# Designing a minibinder against a Crp/Fnr family regulator

The target was a Crp/Fnr family transcriptional regulator from Aquisalinus.

Target sequence: MVTPHRNMLVRKLEGFGPLPDADRDLIEDLTQETRRVPAQSDIISEGQNPENVHLILDGLACRYKLVDSGHRQILAIFLPGEFCDLYIFILKQMDHSISTLTACDVVDIPREVIFRMLERPAIARALWWSTLVDEAILRERLVDIGRRPARVRVAHMLSEIYVRMQALGLTEGGSFDFRLTQTDIADALGLTNVSVNKVIMELRRDGILDVTNSRISVLNQDELQAIGQFSADYLHLS

Starting minibinder sequence: RHEEFGFTDAQFDRLRPFYRQARRRDGDDDDDDDDDEDDKLLEYLEFKREEWRAQNGGPTDSEDFYNWLIQEFRR

This is the structural model for those sequences.
């Protein structure tokens, strides 16, 4: 029997390699209960004592920190099938906040459930792979912020998100809506909203992005990737 | 026109230096033609208005939007 709506954590982890059927079943059983969180809502805030790991099964979320001026710095953007905070078991209190960018389906996963998943060798290796990729994404973001000019930086980040969504099978059907605001992009890249708007409108004029009703969609991913000097090698896909 | 946002001339005049500084803060030192700076600001304001409506729903109160824009520029 074909299951066309697989659990997104299974789909994410199978990017590393196929999971045994028993491991897929365990993941599906342990992630059945979701709660819907509205857009732009903290799932857990800096300073809180973490009891659960948070998994996104639908929607977009982020890790962020507020700096002294009240500016939001987004440190990571989480896609369906991704853990926001797998590392919380080494923390006494959250060092950053986790928030929704869109309305999300969230699974709250206690420590003991994570440890049951880790008892399965294929799951443990896939989870380790996903955390290594998360670190590689962060290192590449440091290159963006430290060395890439605004036009390249924006195109690189959008290209990365597109390729990550493509690997999850979420880009089928032509034009892809990023579901990110200009403010989300600005806060992820350490740029002003004005500079991001300038870049987005340049890419729109060049026929690379569509911007309709403030929704940003890619029309030409090959050219977007070329402008961003993007290489998918650090994502370790396929 | 800035009147389409419900802004007074004084409010729009106050937004110009914020817009200019924000553009330059990221190392954008293009000496753009001054003739189109207001058009670019208006384009930016329209985009921020749609973003604000998506977050807050319903019709825009121009004073609330203006004050929010100032806070956004100061972030």
């Amino acid at each position: 029997m074909v299951t066309p709506h697989r659990n997104m954590l299974v789909r994410k982890l199978e990017g590393f390699g196929p999971l045994p059927d028993a491991d897929r079943d365990l993941i599906e059983d342990l992630t059945q209960e979701t709660r819907r969180v509205p857009a732009q809502s903290d799932i857990i805030s800096e300073g809180q004592n973490p009891e659960n790991v948070h998994l996104i099964l639908d929607g977009l979320a982020c890790r962020y920190k507020l700096v002294d001026s009240g500016h939001r710095q987004i440190l990571a953007i989480f896609l369906p099938g991704e853990f926001c905070d797998l590392y919380i078991f080494i923390l006494k209190q959250m060092d950053h906040s986790i928030s929704t960018l869109t309305a999300c389906d969230v699974v709250d996963i206690p420590r003991e459930v994570i440890f049951r998943m880790l008892e399965r060798p294929a799951i443990a290796r896939a989870l380790w792979w996903s955390t290594l990729v998360d670190e590689a994404i962060l290192r590449e973001r440091l290159v963006d912020i430290g060395r890439r000019p605004a036009r390249v930086r924006v195109a690189h980040m959008l290209s990365e998100i597109y390729v990550r969504m493509q690997a999850l099978g979420l880009t089928e059907g032509g034009s892809f809506d990023f579901r990110l605001t200009q403010t989300d992009i600005a806060d992820a890249l350490g740029l002003t909203n004005v500079s991001v708007n300038k870049v987005i409108m340049e890419l729109r004029r060049d026929g690379i992005l569509d911007v309709t009703n403030s929704r940003i969609s890619v029309l030409n991913q090959d050219e977007l990737q070329a402008i961003g000097q993007f290489s998918a090698d650090y994502l370790h896909l396929s | 026109r800035h009147e389409e946002f419900g802004f007074t001339d004084a409010q729009f005049d106050r937004l110009r230096p914020f817009y200019r500084q924000a553009r330059r803060r990221d190392g954008d030192d293009d000496d753009d033609d001054d003739d189109d700076e207001d058009d670019k600001l208006l384009e930016y304001l329209e985009f921020k208005r749609e973003e604000w409506r998506a977050q807050n729903g319903g019709p825009t109160d121009s004073e609330d939007f203006y004050n929010w824009l100032i806070q956004e520029f100061r972030r």

All structures and binding outcomes described here were predicted by computation, and none was measured.

## The patch around target Val194

The first candidate changed binder Tyr19 to Asn, and its predicted affinity was lower than that of the starting design. Tyr19, in the binder's first helix, had rested against target Val194. With Asn there, the complex could not be modelled with confidence. A small polar amide probably made a poor substitute for a broad ring beside the valine's methyl groups.

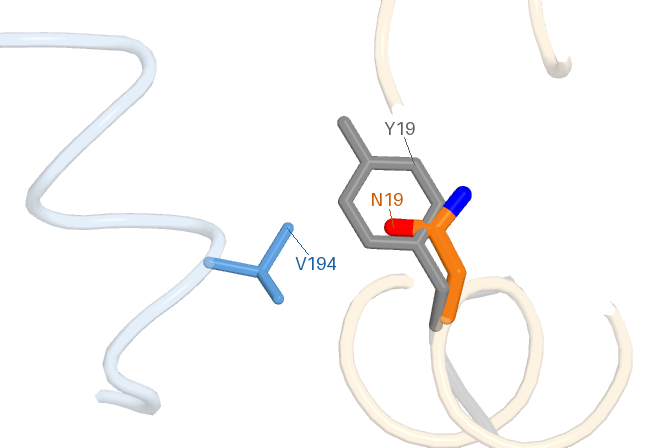
Binder Tyr19 to Asn beside target Val194, with the old side chain in gray, the new one in orange and target residues in blue, as in all the close-ups. The close-ups each come from a single predicted structure, whose polar contacts are dashed; the text follows the consensus of the predictions, so the two can differ.

Swapping Tyr44 to Thr, in the binder's second helix, also scored below the start. The tyrosine had lain across target Asn193, Val194 and Asn197, while the variant had no reliable predicted placement. Threonine was presumably too short to span that stretch of target helix.

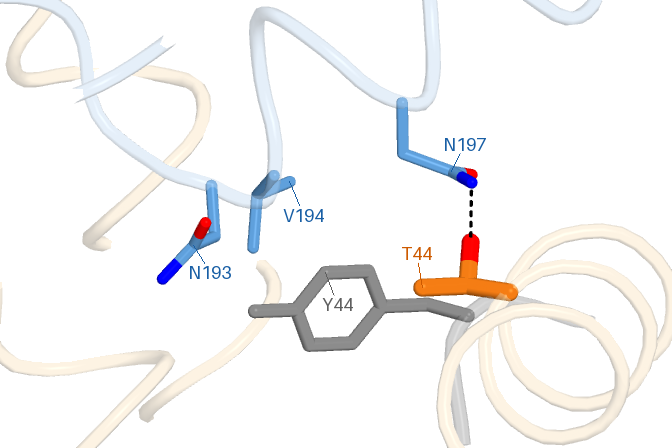
Binder Tyr44 to Thr, with target Asn193, Val194 and Asn197.

## Target Thr192 and Ser195

Changing binder Asp26 to Tyr lowered the predicted affinity. From the first helix, Asp26 had nestled against target Leu191, Thr192 and Ser195, hydrogen bonding to the Thr192 backbone and to the Thr192 and Ser195 side chains. The variant's binding position was uncertain. A compact carboxylate can accept hydrogen bonds from closely spaced donors, an arrangement that a bulky phenol was unlikely to reproduce.

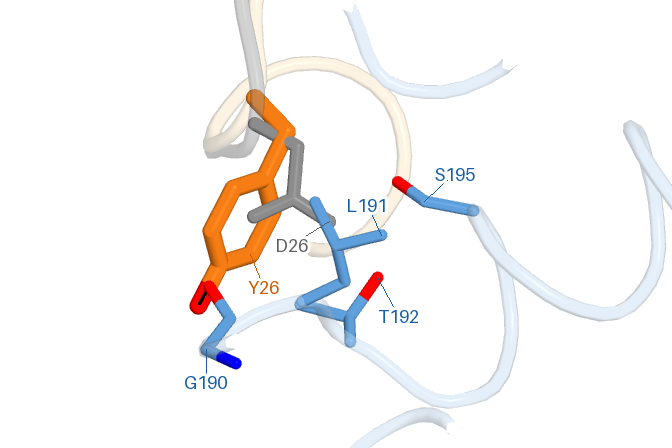
Binder Asp26 to Tyr, with target Gly190, Leu191, Thr192 and Ser195.

## From target Gln182 to Asn197

A candidate with binder Phe47 changed to Leu scored below the starting design. This second-helix ring had touched target Gln182, Val211 and Ser214, but no trustworthy complex emerged with leucine. Since both residues are hydrophobic, the result suggested that the ring's size or flat shape mattered.

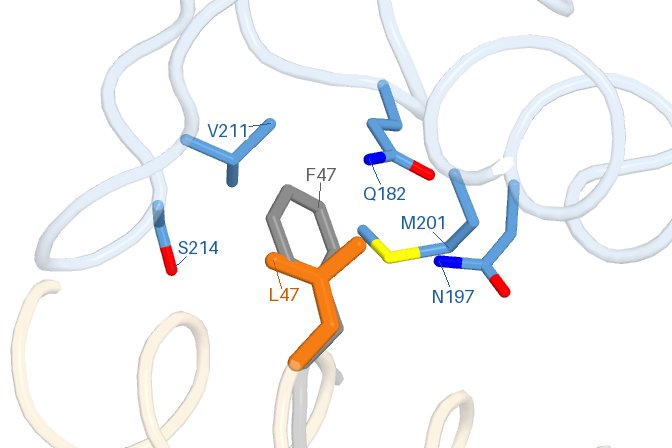
Binder Phe47 to Leu, with target Gln182, Asn197, Met201, Val211 and Ser214.

Predicted affinity was also lower when binder Tyr19 was changed to Arg, again without a dependable model of the complex. Arginine offered the length that asparagine lacked, but a flexible, charged chain seemed no better suited to covering target Val194.

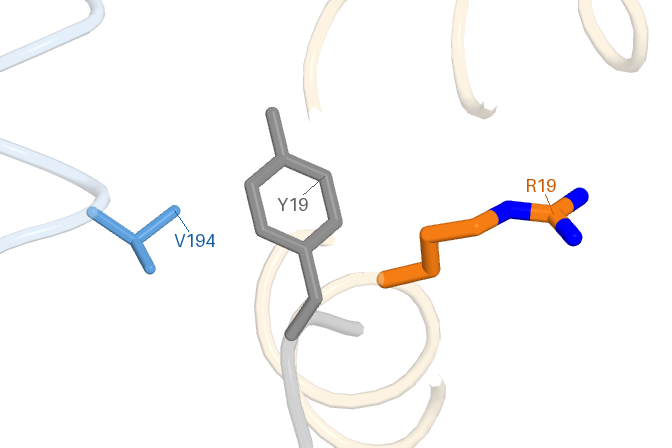
Binder Tyr19 to Arg near target Val194, with the variant laid onto the earlier design's pose.

The swap of binder Tyr44 to Val scored below the start and left the binding geometry unresolved. Valine resembles threonine in shape but has no hydroxyl, so greater hydrophobicity did not make up for losing the ring over target Asn193, Val194 and Asn197. Both residues also branch close to the backbone, which may have strained the binder's helix. The starting design remained the current lead.

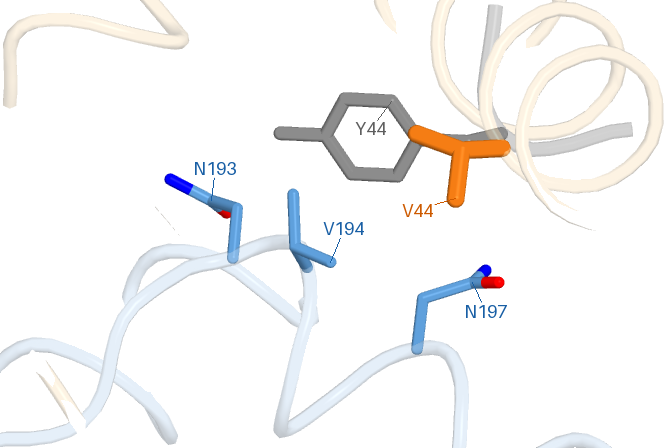
Binder Tyr44 to Val, with target Asn193, Val194 and Asn197.

Changing binder Lys48 to Met raised the predicted affinity, and this candidate became the current lead. The second-helix lysine had hydrogen bonded to target Thr183, whereas methionine only grazed Thr183 and Asn193. Its neighbours gained contacts: binder Tyr44 hydrogen bonded to target Asn193, binder Phe47 reached target Met201, and binder Glu51 hydrogen bonded to the backbone of target Gln182. The benefit may therefore have been indirect, with an uncharged side chain letting the helix settle more favorably.

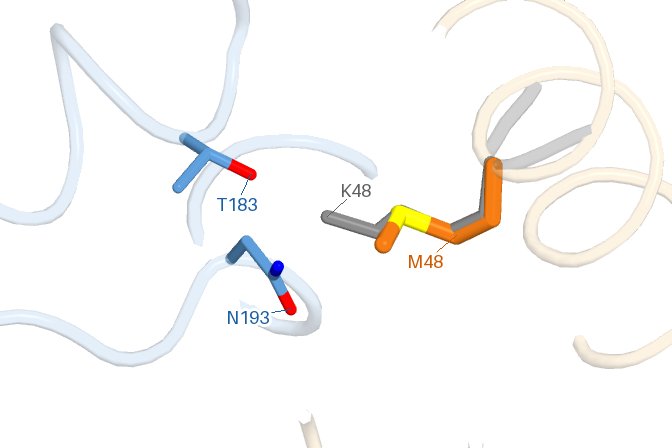
Binder Lys48 to Met, with target Thr183 and Asn193.

## Around target Lys198 and Val194

The next candidate changed binder Asp28 to Tyr and scored about level with the current lead, so the swap was not retained. Asp28, in the loop after the first helix, had formed a salt bridge with target Lys198. Tyrosine instead lay against target Ala150, Lys198 and Val199 and hydrogen bonded to Glu202, while binder Asp26 lost its packing against target Thr192. The gains and losses appeared to cancel.

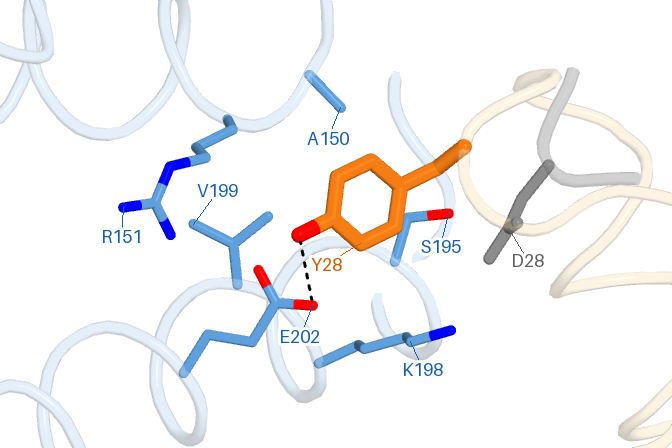
Binder Asp28 to Tyr, with target Ala150, Arg151, Ser195, Lys198, Val199 and Glu202.

With binder Arg23 changed to Leu, predicted affinity was much higher. This candidate, which also carried Met48, became the current lead. Both the old and new side chains touched target Val194 from the first helix. Leucine plausibly gave the valine a better nonpolar partner, while removing a positive charge near target Lys198.

Other contacts shifted too. Binder Tyr44 gained a backbone hydrogen bond to target Asn197, and binder Phe47 traded contact with target Met201 for Asn193. The hydrogen bonds from the binder Ala22 backbone to target Thr192 and from binder Glu51 to the target Gln182 backbone disappeared, so neither seemed essential.

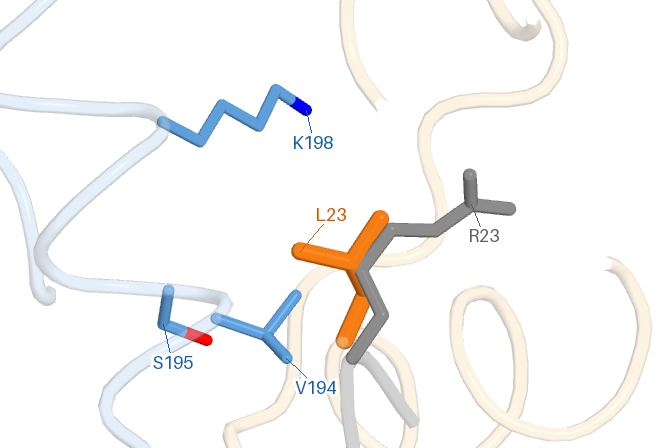
Binder Arg23 to Leu, with target Val194, Ser195 and Lys198.

## The face of the binder's second helix

Changing binder Tyr44 to Asn gave a candidate that scored far below the current lead. Tyrosine had covered target Asn193, Val194 and Asn197, with hydrogen bonds to both asparagines. The new side chain hydrogen bonded to Asn197 and the Val194 backbone, but packed only against Asn197.

Elsewhere, binder Phe47 left target Asn193 and met Val211, while binder Glu51 and Glu72 gained hydrogen bonds to the target Thr183 backbone and to Asn193, respectively. These additions did not compensate. Together with the Thr and Val swaps, this suggested that position 44 needed the broad coverage of a ring.

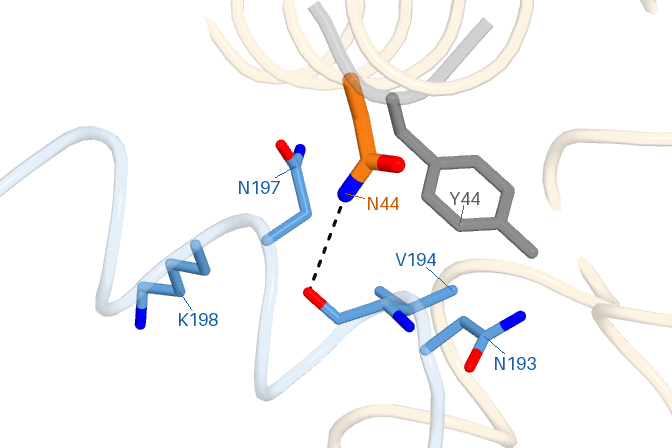
Binder Tyr44 to Asn, with target Asn193, Val194, Asn197 and Lys198.

Enlarging binder Phe47 to Trp lowered the predicted affinity. In the current lead, phenylalanine sat against target Gln182, Asn193 and Asn197. Tryptophan kept Gln182 but exchanged the asparagines for Met201 and Val211. Binder Met48 and Glu51 gained contacts, yet binder Glu43 lost touch with target Met201 and binder Tyr44 lost its backbone hydrogen bond to target Asn197. With the smaller leucine also disfavored, phenylalanine seemed to be about the size this site accommodated.

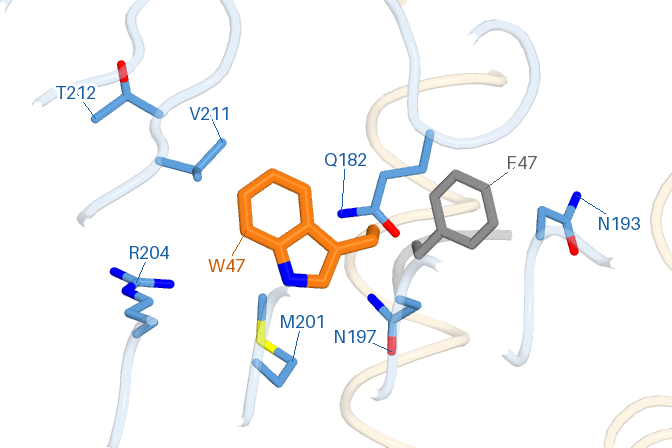
Binder Phe47 to Trp, with target Gln182, Asn193, Asn197, Met201, Arg204, Val211 and Thr212.

## The binder loop beside target Ala150

Binder Asp28 to Tyr was tried again, now alongside Leu23 and Met48, and scored above the current lead. The swap was carried forward. The salt bridge to target Lys198 gave way to packing against Ala150 and Lys198, whose long hydrocarbon stem can support a ring.

This time binder Asp26 kept its contact with target Thr192, although the tyrosine made no hydrogen bond to target Glu202. The contacts did not fully explain the different outcome, but the only sequence difference from the earlier attempt was Leu23. The value of the loop swap thus appeared to depend on its neighbours.

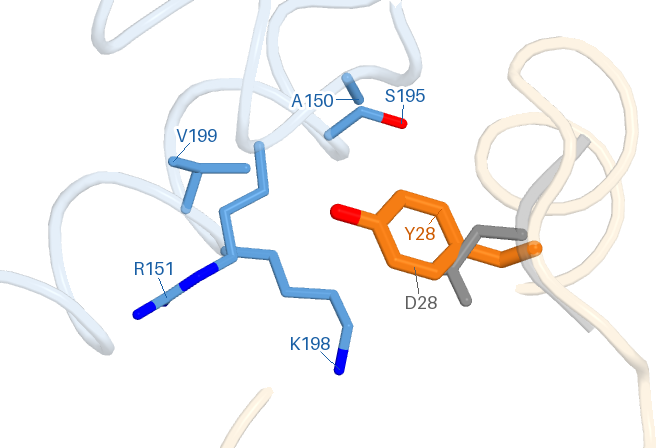
Binder Asp28 to Tyr, with target Ala150, Arg151, Ser195, Lys198 and Val199.

Changing binder Tyr28 to Ile left predicted affinity about unchanged, and the current lead kept its tyrosine. Isoleucine preserved the contacts with target Ala150 and Lys198 and added Ser195, while binder Leu23 also reached Lys198. In this background, nonpolar bulk seemed sufficient without an aromatic ring.

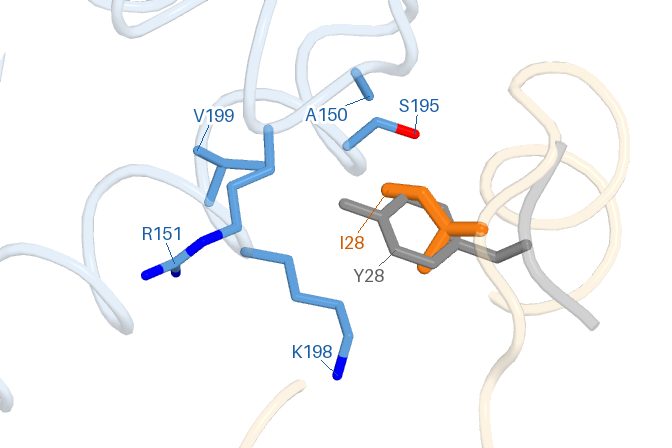
Binder Tyr28 to Ile, with target Ala150, Arg151, Ser195, Lys198 and Val199.

## Target Val194 and Ser214

When binder Tyr19 to Asn was repeated on the current lead, predicted affinity was far lower. Asparagine still touched target Val194, as tyrosine had. However, binder Tyr44 lost its hydrogen bond to target Asn193, and binder Leu23 lost contact with target Ser195, which binder Tyr28 now touched. Merely reaching the valine was apparently insufficient, and the ring at position 19 may also have helped to position the surrounding side chains.

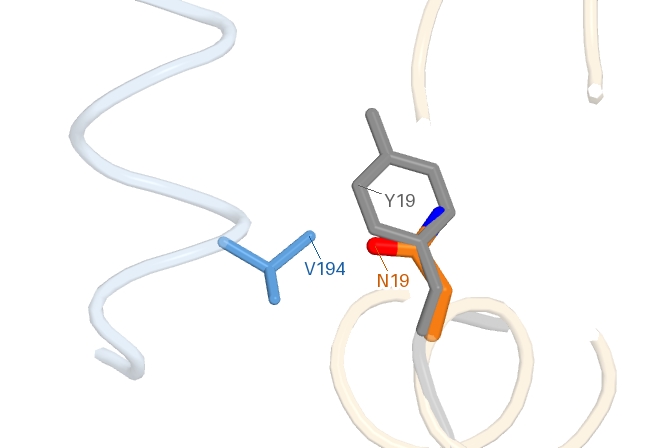
Binder Tyr19 to Asn, with target Val194.

A candidate with binder Glu50 changed to Gln scored about the same as the current lead and was not adopted. The second-helix glutamate had hydrogen bonded to target Ser214. Glutamine kept that interaction and also bonded to the serine's backbone. Neither the negative charge nor the added hydrogen bond appeared to matter much here.

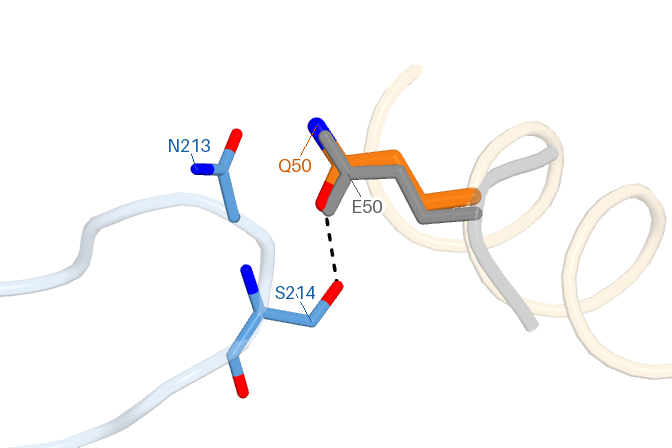
Binder Glu50 to Gln, with target Asn213 and Ser214.

## What the predictions favor at this interface

The best design combined Lys48 to Met, Arg23 to Leu and Asp28 to Tyr. Its complex was confidently modelled, and it scored far above the starting design.

Final minibinder sequence: RHEEFGFTDAQFDRLRPFYRQALRRDGYDDDDDDDDEDDKLLEYLEFMREEWRAQNGGPTDSEDFYNWLIQEFRR

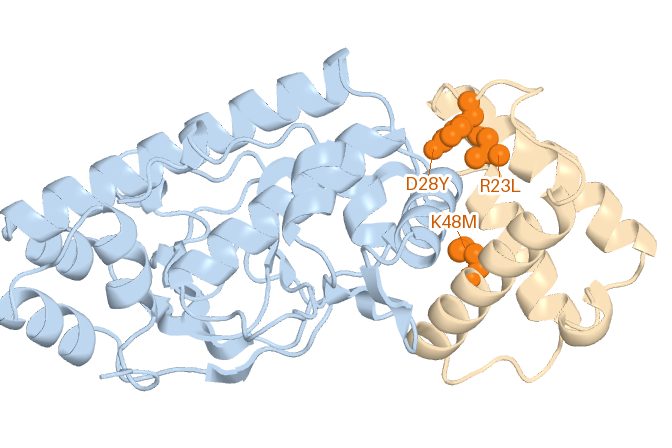
The whole final complex, with the target in pale blue, the binder in pale orange and the side chains that differ from the start as orange spheres.

The predictions favored a largely nonpolar cover over target Val194, supplied by binder Tyr19, Ala22, Leu23, Tyr44 and Phe73. Tyrosine was preferred to every alternative tried at positions 19 and 44, and leucine was strongly preferred to arginine at 23. Next to this cluster, Phe47 suited target Gln182, Asn193 and Asn197 better than Leu or Trp. Uncharged methionine was favored over lysine at 48, despite contributing little direct contact.

At target Thr192 and Ser195, the models favored the compact hydrogen bond acceptor Asp26 over tyrosine. Once Leu23 was present, they favored Tyr or Ile at binder position 28, against target Ala150 and Lys198. Binder position 50 tolerated either Glu or Gln. Binder Glu43 formed salt bridges with target Arg204 and Arg205, and binder Lys40 lay near the like charges of target Lys198 and Arg205, but neither position was tested.

For higher predicted affinity, the changes to avoid were shrinking the central tyrosines, placing arginine against target Val194, resizing Phe47 and putting a bulky ring in place of Asp26. Well-fitted nonpolar coverage generally appeared to count for more than an extra hydrogen bond.